# Antibody variants against XisI

A tyrosine flanked by two isoleucines marked one strand of the site on XisI, a protein from Nostocales. A neighboring helix and the loop at the end of the chain completed the surface facing the binder, an antibody Fv.

Target: MDKLEKYRQIIVSIVEKHAKYKPSHGRIEALSICDQESDNYLLMDTGWDKTGRVHAVVFHVRIIDSKIYIEWDGTERGITTHIGT

Starting design: VH: QVQLQESGPGLVKPSETLSLTCTVSGGSIDSVLVQWGWIRQPPGKGLEWIGSILSVGITFYNPSLKSRVTISVDTSKNQFSLKMNSMTAADTAVYYCARARPLIKGIILFLDGIIFDYWGQGTLVTVSS VL: QSALTQPPSVSGAPGQRVAISCTGSSAYIGADNYVHWYQQLPRTAPKLLIYGNTNRPSGVPDRFSGSQSGTSASLVITGLQPEDEADYFCQSTDSNRGHSVFGTGTKVTVL

The two are predicted to dock like this:
Amino acid sequence: MDKLEKYRQIIVSIVEKHAKYKPSHGRIEALSICDQESDNYLLMDTGWDKTGRVHAVVFHVRIIDSKIYIEWDGTERGITTHIGT
Amino acid sequence: QVQLQESGPGLVKPSETLSLTCTVSGGSIDSVLVQWGWIRQPPGKGLEWIGSILSVGITFYNPSLKSRVTISVDTSKNQFSLKMNSMTAADTAVYYCARARPLIKGIILFLDGIIFDYWGQGTLVTVSS
Amino acid sequence: QSALTQPPSVSGAPGQRVAISCTGSSAYIGADNYVHWYQQLPRTAPKLLIYGNTNRPSGVPDRFSGSQSGTSASLVITGLQPEDEADYFCQSTDSNRGHSVFGTGTKVTVL
């Protein structure tokens, strides 16, 4: 398995790990969107809660020229929180 | 604060298999962005990276050692391990486990910008007949 | 050897400046590679000293600095102190395979 394919699998594992956190209220669905052809990896919340429509990108990661871009991170703690700064 | 501790035998006979375990405390091994690595240092010599593993099981190995090295992770025990087959006197070294984090610059994550930011104390492994 | 090469030793008097080079091919030091430096005091584990070519972790004195140009990186110690006597290693990761490599190591002696 080459380096880029390993990185893709790491990013997919991040999306899938976060998708296991389902909201415990309303009819909100966590959607994993992993498109390896374009190297776009998203987790989305979609559905309805007691206050109305929910439709949000939770995070969006891209691979461009073998570099990983965290295009959006709306998670409460950040997907890089476990890494020291 | 993350701490790492190597454990395993200090003496291995030639041709036998080395088995070492690294126990992680003060933090979870189950971080998808972190690599858990093994590095060795023969007495009086430099550092040689052996390999690294992510908690999801993806591995990177030094190509000169790859044929005889296996690195594994047990997230339930917060541990990762090294097995190295066919040991010889040339494999006598201090063996370190270490945590490796990626370099982050702005929104760019460099998974290949591996930074060994926490190290175990090391354990001497002697290969002697 | 095609890895990262460092001088075997450098020396200086207290208060002086020493520099340690780390040279490699473009696969290890270049636009897409970052060099990290480690200090190893006698009989201890290595400790991260500089990362990402130039950054100091918390607790590392500002007399330690790093730089990179072309296929070479440099660690500079100014105001050399007796406790700086140690082995110093550079490290990077191959841009194609993701394989880490350490430099050959430099012993710093304080005269």
């Amino acid at each position: 398995m080459d380096k880029l394919e390993k990185y893709r699998q790491i990013i997919v594992s991040i999306v899938e790990k976060h998708a296991k956190y389902k909201p415990s209220h309303g009819r909100i669905e966590a959607l994993s969107i992993c498109d390896q052809e374009s190297d776009n990896y998203l987790l989305m919340d979609t559905g309805w809660d007691k206050t109305g429509r929910v439709h949000a990108v939770v995070f969006h990661v891209r691979i461009i020229d073998s570099k990983i871009y965290i295009e959006w991170d709306g998670t409460e703690r950040g997907i890089t929180t476990h890494i020291g700064t | 604060q993350v701490q790492l501790q190597e454990s395993g035998p200090g003496l291995v006979k030639p041709s036998e298999t080395l088995s070492l375990t690294c126990t992680v405390s003060g933090g979870s091994i189950d971080s998808v962005l972190v690599q858990w690595g093994w590095i060795r240092q023969p007495p009086g010599k430099g550092l040689e990276w052996i390999g690294s593993i992510l908690s999801v099981g993806i591995t990177f190995y030094n190509p000169s050692l790859k044929s005889r090295v296996t690195i594994s992770v047990d997230t339930s025990k917060n541990q990762f391990s090294l097995k190295m087959n066919s040991m010889t006197a040339a494999d006598t070294a201090v063996y370190y486990c270490a945590r490796a984090r990626p370099l982050i610059k702005g929104i760019i994550l460099f998974l290949d910008g591996i930074i060994f930011d926490y190290w175990g104390q090391g354990t001497l492994v002697t290969v002697s007949s | 050897q095609s890895a990262l090469t460092q001088p075997p030793s450098v020396s200086g008097a207290p208060g002086q400046r020493v520099a340690i080079s780390c040279t490699g091919s473009s696969a290890y030091i270049g636009a897409d590679n970052y060099v990290h430096w480690y200090q190893q005091l006698p009989r201890t584990a290595p400790k991260l000293l500089i990362y990402g070519n130039t950054n100091r972790p918390s607790g590392v004195p500002d007399r330690f600095s790093g730089s990179q140009s072309g296929t070479s990186a440099s660690l500079v110690i100014t105001g050399l102190q007796p406790e700086d006597e140690a082995d110093y290693f550079c490290q990077s990761t191959d841009s194609n395979r993701g394989h880490s490599v350490f430099g050959t190591g430099t012993k710093v002696t304080v005269l």

Every structure here was predicted, and every verdict on binding was computed from those structures rather than measured. Heavy- and light-chain residues carry H: and L:, target residues have no prefix, and numbering runs sequentially along each chain. Each variant was built on and compared with the working design, the best so far.

## 1. L:S95T and L:N96D

In CDR-L3, L:Ser95 made a backbone hydrogen bond to Lys3, which L:Asn96 only grazed. The mutant looked like a wash in the prediction and was not kept. Both contacts persisted: a backbone bond does not require serine, and the new aspartate formed no salt bridge.

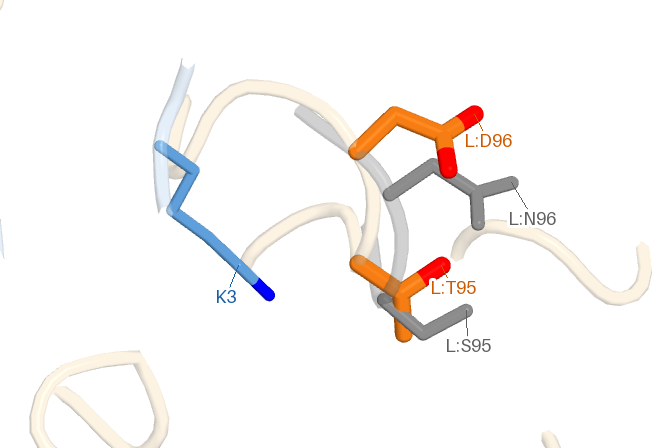
L:S95T and L:N96D near Lys3, with old side chains in gray, new ones in orange and target residues in blue. Each close-up shows one of several predicted models, with close polar atoms joined by dashes; the text goes by what most predictions agree on, which may be fewer bonds.

## 2. H:V32D and H:I58V

H:Val32 in CDR-H1 rested on Ile14, while H:Ile58 in CDR-H2 lay against Lys6, Gln9 and Ile10. The pair was expected to improve binding and became the working design. H:Asp32 kept Ile14, reached Ile79, formed a salt bridge with Lys17 and hydrogen-bonded to His18. H:Val58 retained Lys6 and Ile10. A carboxylate meeting a lysine and a histidine plausibly explained the gain, although neither substitution was tested alone.

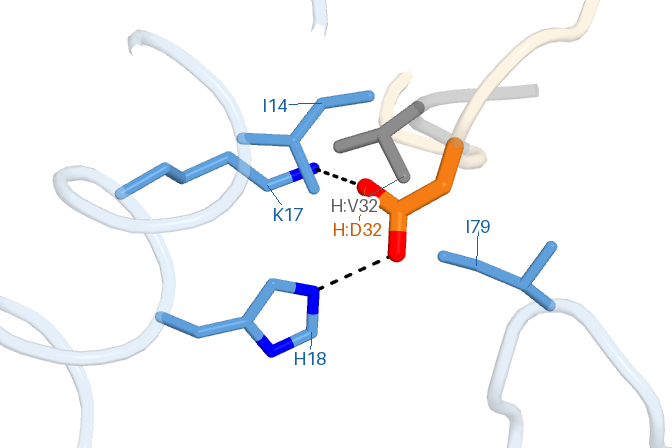
H:V32D among Ile14, Lys17, His18 and Ile79, with the old binder laid onto the new pose.

## 3. H:S55K and H:I108L

H:Ser55 brushed Lys17, and H:Ile108 in CDR-H3 leaned on Lys67 and Tyr69. With both substitutions, the target was predicted to find the antibody a looser partner, and they were dropped. H:Leu108 preserved its contacts, but H:Lys55 put a positive charge beside Lys17, and H:Asp32 lost His18. Repulsion seemed the likelier cause.

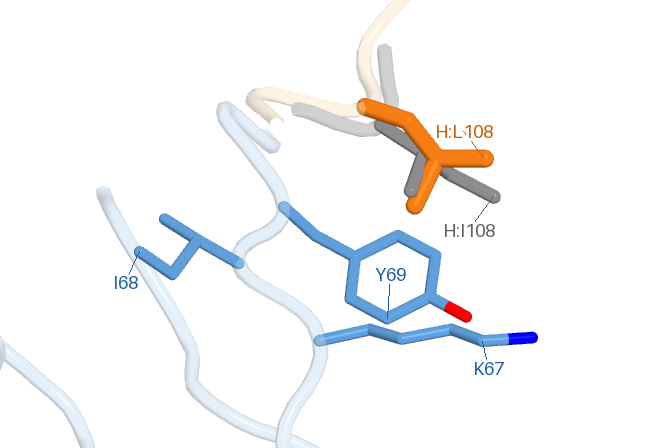
H:I108L beside Lys67, Ile68 and Tyr69.

## 4. H:L33F and L:R97S

H:Leu33 touched Tyr7 and Ile14, and L:Arg97 only skimmed Lys3. The computed direction of binding was upward, and both substitutions were carried forward. H:Phe33 settled among Ile10, Ile11, Ile14, Ile68 and Ile70, while L:Ser97 stayed peripheral. The larger ring probably filled the hydrophobic space between helix and strand better, though removing a positive charge near Lys3 may also have helped.

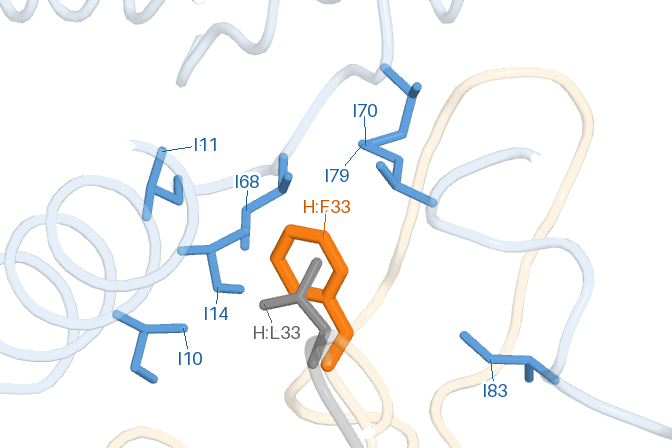
H:L33F among Ile10, Ile11, Ile14, Ile68 and Ile70.

## 5. H:D30G and H:F33R

H:Asp30 formed a salt bridge with Lys17, and H:Phe33 occupied the isoleucine cluster. This mutant looked like a large step backward in the modelling and was discarded. It could not be placed reliably, so its contacts were unknown. Losing a salt bridge and bringing a charge to a hydrophobic patch could each have contributed.

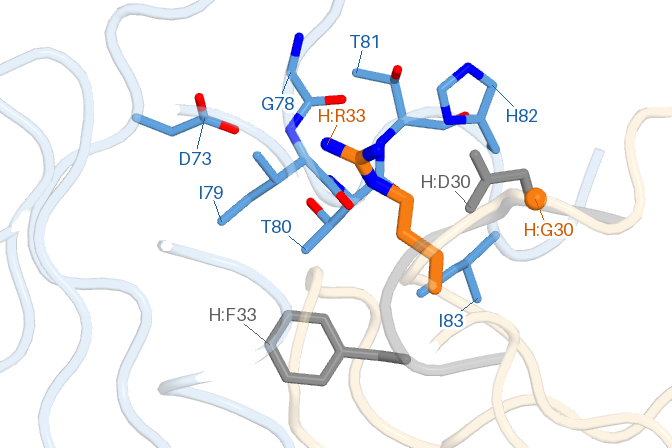
H:F33R and H:D30G laid onto the earlier design's pose, near Asp73, Ile79, Thr80 and Ile83.

## 6. H:D32Q and H:L111S

H:Asp32 engaged Ile14, Lys17 and His18, while H:Leu111 nestled against Tyr7, Ile10 and Ile68. The pair was expected to weaken binding severely and was rejected. No trustworthy arrangement of the complex emerged. Glutamine lacked the charge for Lys17 and serine lacked leucine's nonpolar bulk, so two anchors may have failed together.

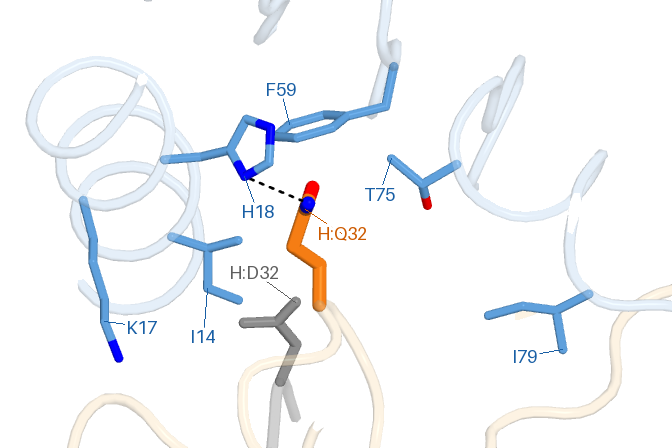
H:D32Q near Ile14, Lys17, His18 and Ile79.

## 7. H:V58Q and H:I107V

H:Val58 now touched Lys6, Gln9 and Ile10. H:Ile107 rested on Tyr69 and paired its backbone with that of Ile70. The modelled target found this variant an essentially unchanged partner, so the working design stayed. H:Gln58 hydrogen-bonded to Gln9 and kept Ile10, perhaps offsetting some lost packing nearby. H:Val107, also branched and suited to a strand, preserved both interactions.

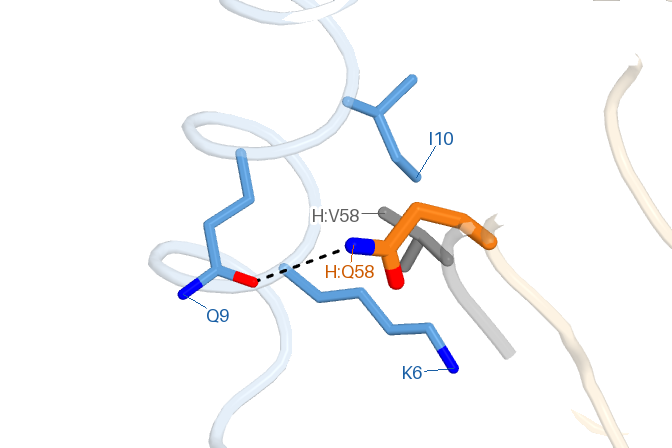
H:V58Q beside Lys6, Gln9 and Ile10.

## 8. H:D32L and L:S97Y

H:Asp32 bonded to Lys17 and His18, whereas L:Ser97 hardly reached Lys3. Predicted binding moved downward, and neither substitution was kept. H:Leu32 fitted against Ile14, His18, Phe59 and Ile79, and L:Tyr97 found no lasting contact. Nonpolar packing apparently could not replace the salt bridge and hydrogen bond.

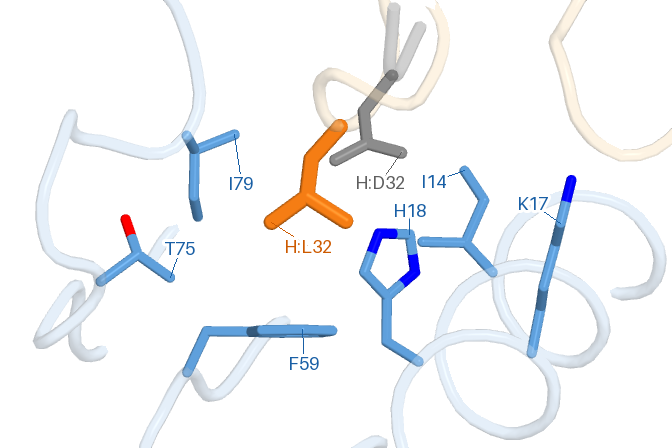
H:D32L among Ile14, Lys17, His18, Phe59 and Ile79.

## 9. H:D32V and H:D112G

H:Asp32 paired with Lys17. H:Asp112 paired with Lys3 and made a backbone hydrogen bond to Tyr7. The mutant looked like a major step backward in the prediction and was set aside. The antibody shifted, leaving H:Val32 on His18 and Phe59 and H:Gly112 without a stable partner. Removing salt bridges at both ends of the helical site probably loosened it, and glycine may have made CDR-H3 more flexible.

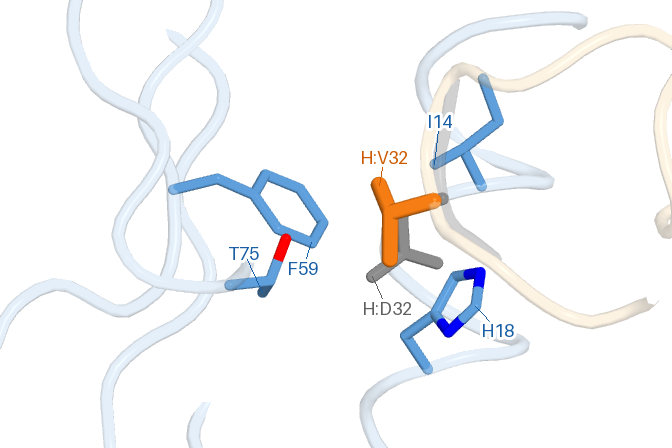
H:D32V near Ile14, His18, Phe59 and Thr75, with the old binder laid onto the new pose.

## 10. H:S31T and H:F33E

H:Ser31 made glancing contact with His82, and H:Phe33 sat among the isoleucines. These substitutions were expected to weaken binding greatly and were not adopted. The binder moved, and H:Glu33 lay against Thr80 and Thr81, hydrogen-bonding to the latter's backbone. H:Thr31 remained marginal. The carboxylate seemed to have abandoned the hydrophobic cluster for polar company.

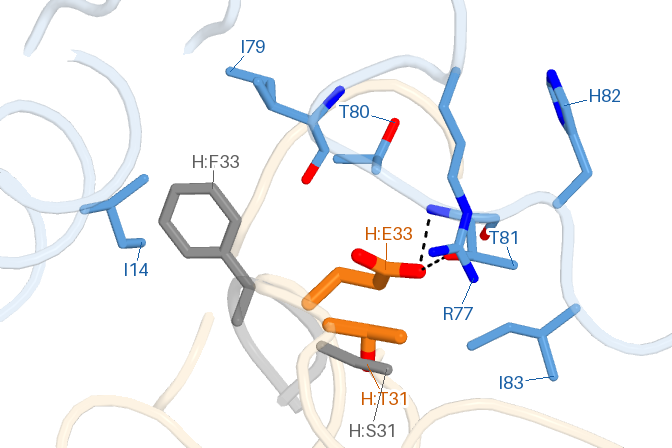
H:F33E and H:S31T near Ile14, Ile79, Thr80 and Thr81.

## 11. H:D112N and L:G98Q

H:Asp112 engaged Lys3 and Tyr7, while L:Gly98 scarcely touched Lys3. The target was predicted to find the result neither a tighter nor a looser partner, and the working design stood. H:Asn112 lost the salt bridge, but L:Gln98 lay against Tyr7 and hydrogen-bonded to it. Either the effects cancelled or that bridge mattered little.

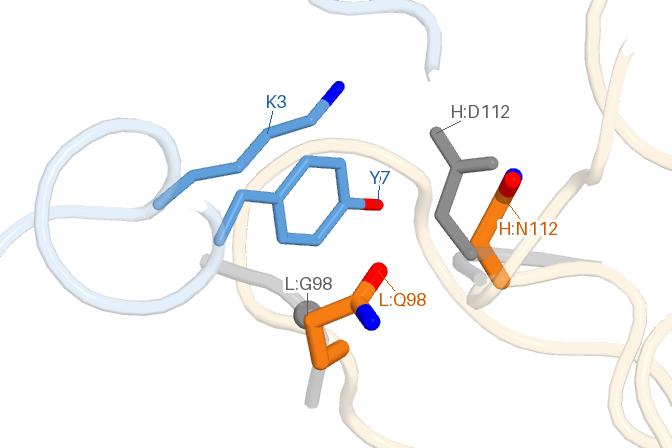
H:D112N and L:G98Q beside Lys3 and Tyr7.

## 12. H:V34I and H:R101T

H:Val34 grazed Ile83 in the terminal loop, and H:Arg101 lay against it. Computed binding moved upward, making this the working design. H:Ile34 reached Thr81 and H:Thr101 kept Ile83. H:Ile115 also met Ile83, H:Asp117 hydrogen-bonded to the Gly84 backbone, and H:Phe33 gained Ile79 while losing Ile10. Together, the two branched, uncharged side chains may have let the loop settle closer.

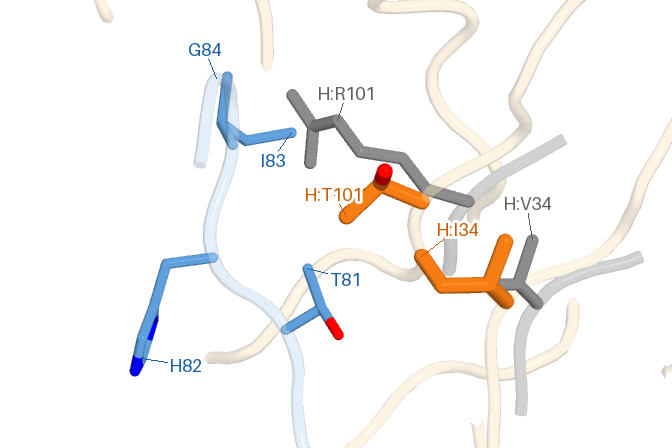
H:R101T and H:V34I beside Thr81, His82, Ile83 and Gly84.

## 13. H:D32N and H:L111Y

H:Asp32 bonded to Lys17 and His18, and H:Leu111 touched Tyr7, Ile10 and Ile68. The modelled mutant looked like a step backward and was dropped. H:Asn32 hydrogen-bonded to His18, Asp73 and Thr75 but lacked the salt bridge. H:Tyr111 lost Ile10, and H:Asp112 parted from Lys3. Extra hydrogen bonds apparently did not offset the missing charge, the bulkier ring, or both.

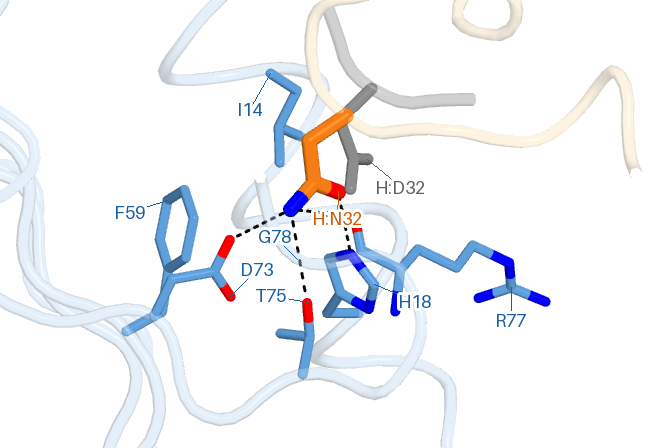
H:D32N among Ile14, His18, Asp73, Thr75 and Arg77.

## 14. H:F33T and H:D117T

H:Phe33 contacted Ile14, Ile70 and Ile79, while H:Asp117 hydrogen-bonded to the Gly84 backbone. The pair was expected to weaken binding and was rejected. H:Thr33 made only a hydrogen bond to the Ile79 backbone. H:Thr117 rested on Ile83, and both it and H:Tyr118 lost Gly84. An underfilled cluster and a looser hold on the loop were both plausible causes.

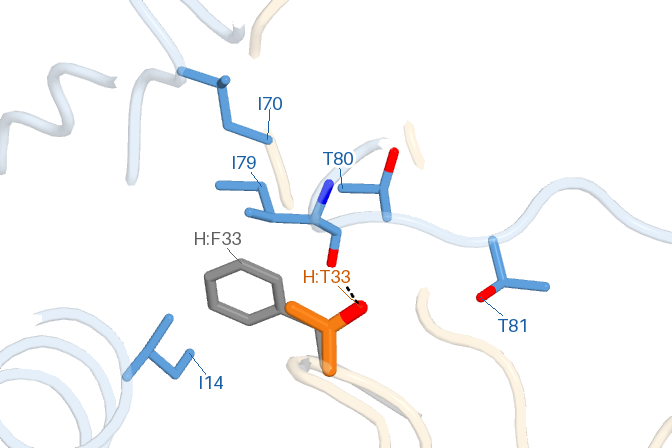
H:F33T near Ile14, Ile70 and Ile79.

## 15. H:L54V and L:S97T

H:Leu54 leaned on Ile10, and L:Ser97 had no consistent partner. With these substitutions, the target was predicted to find the antibody much the same partner, so neither was kept. H:Val54 still reached Ile10, suggesting that a shorter aliphatic group sufficed. L:Thr97 merely brushed Lys3.

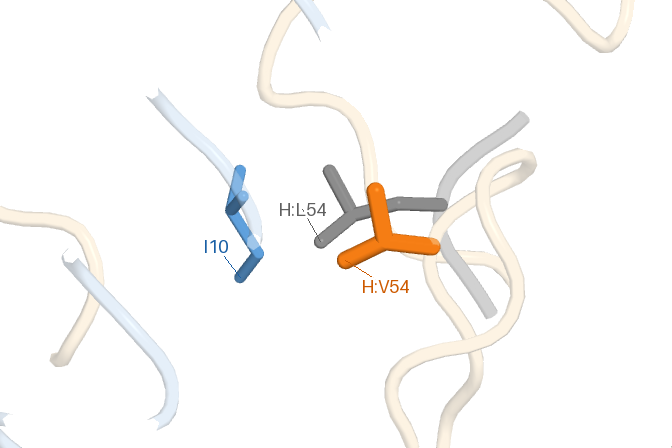
H:L54V beside Ile10.

## 16. H:G113A and L:S97T

Neither H:Gly113 nor L:Ser97 touched the target steadily. Predicted binding moved in no clear direction, and the working design stayed. The replacements were equally detached, and small gains and losses among their neighbors appeared to make little difference.

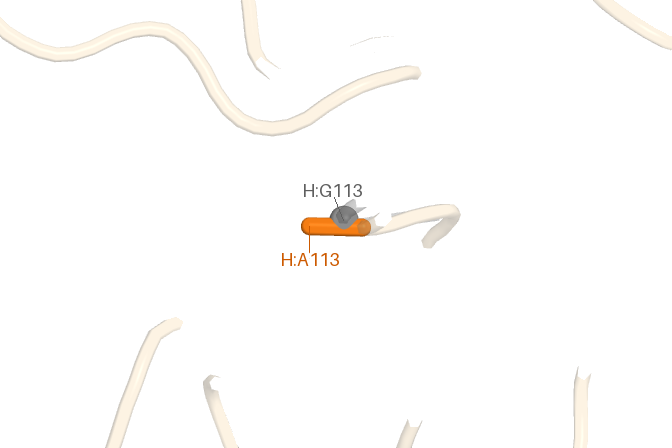
H:G113A, with no target residue close enough to be drawn.

## 17. L:Y51W and L:N96E

The framework residue L:Tyr51 rested on Ile83, and L:Asn96 skimmed Lys3. The mutant looked like a wash in the calculation and was not retained. L:Trp51 offered Ile83 another aromatic face, which seemed to serve equally well. L:Glu96, like the earlier aspartate, made no salt bridge.

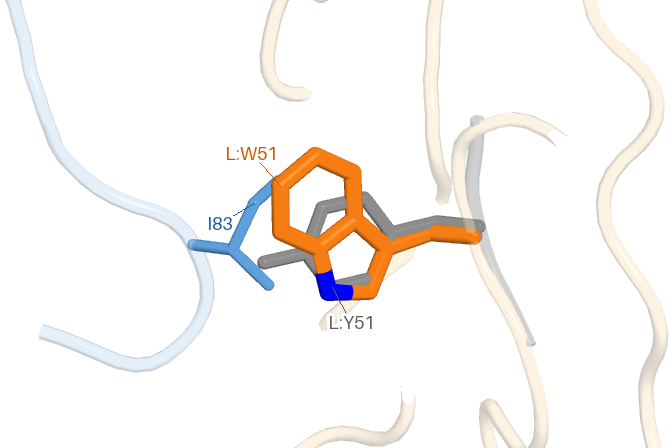
L:Y51W beside Ile83.

## 18. H:I104L and L:S95R

H:Ile104 sat against Thr80, and L:Ser95 made its backbone hydrogen bond to Lys3. The pair was expected to leave binding about as it was and was not adopted. H:Leu104 only brushed Ile70 and Thr80, suggesting that snug packing there mattered little. L:Arg95 kept the backbone bond, as threonine had.

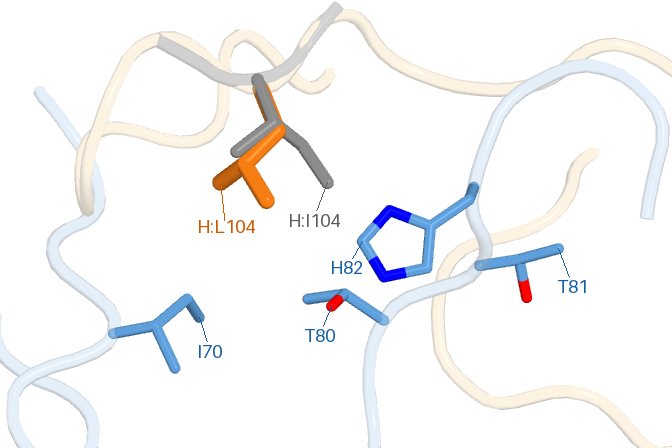
H:I104L near Ile70, Thr80, Thr81 and His82.

## The final design and the target's preferences

Variant 12 was the best overall, carrying H:V32D, H:L33F, H:V34I, H:I58V, H:R101T and L:R97S. It was predicted to bind far better than the starting design, with a confidently modelled interface.

Final design: VH: QVQLQESGPGLVKPSETLSLTCTVSGGSIDSDFIQWGWIRQPPGKGLEWIGSILSVGVTFYNPSLKSRVTISVDTSKNQFSLKMNSMTAADTAVYYCARATPLIKGIILFLDGIIFDYWGQGTLVTVSS VL: QSALTQPPSVSGAPGQRVAISCTGSSAYIGADNYVHWYQQLPRTAPKLLIYGNTNRPSGVPDRFSGSQSGTSASLVITGLQPEDEADYFCQSTDSNSGHSVFGTGTKVTVL

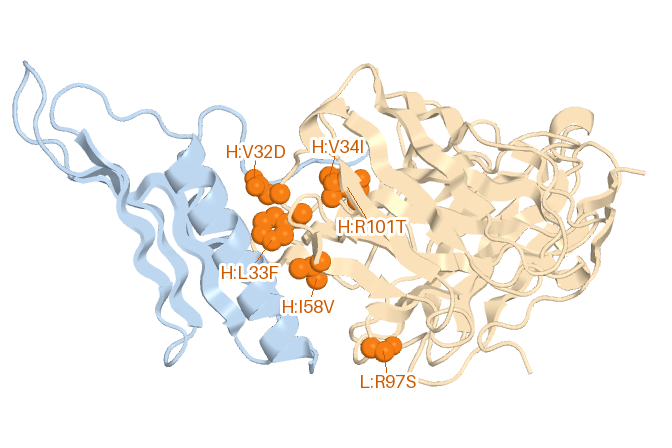
The final complex, with the target in pale blue, the binder in pale orange and side chains that differ from the start as orange spheres.

Substitutions always came in pairs, so preferences at single positions remained inferences. The predictions most clearly favored an acid beside an aromatic in CDR-H1: H:Asp32 for Lys17 and His18, and H:Phe33 for the cluster around Ile14, Ile70 and Ile79. Every variant that replaced either fared worse.

The favored design also paired the backbones of H:Ile107 and H:Leu109 with Ile70 and Ile68, and set H:Leu111 against Tyr7, Ile10 and Ile68. H:Asp30, H:Asp112 and L:Asp32 met Lys17, Lys3 and Lys67, respectively. H:Ile34 and H:Thr101 suited the terminal loop, whose backbone offered hydrogen bonds at Gly84 and Thr85. Conservative changes at H:54, H:104, H:107 and L:51, and varied ones along CDR-L3, were tolerated without predicted gain.

The predictions favored keeping the negative charge at H:32 and medium-sized aliphatic bulk at H:111, and avoiding positive charge beside Lys17 or small polar and charged side chains at H:33.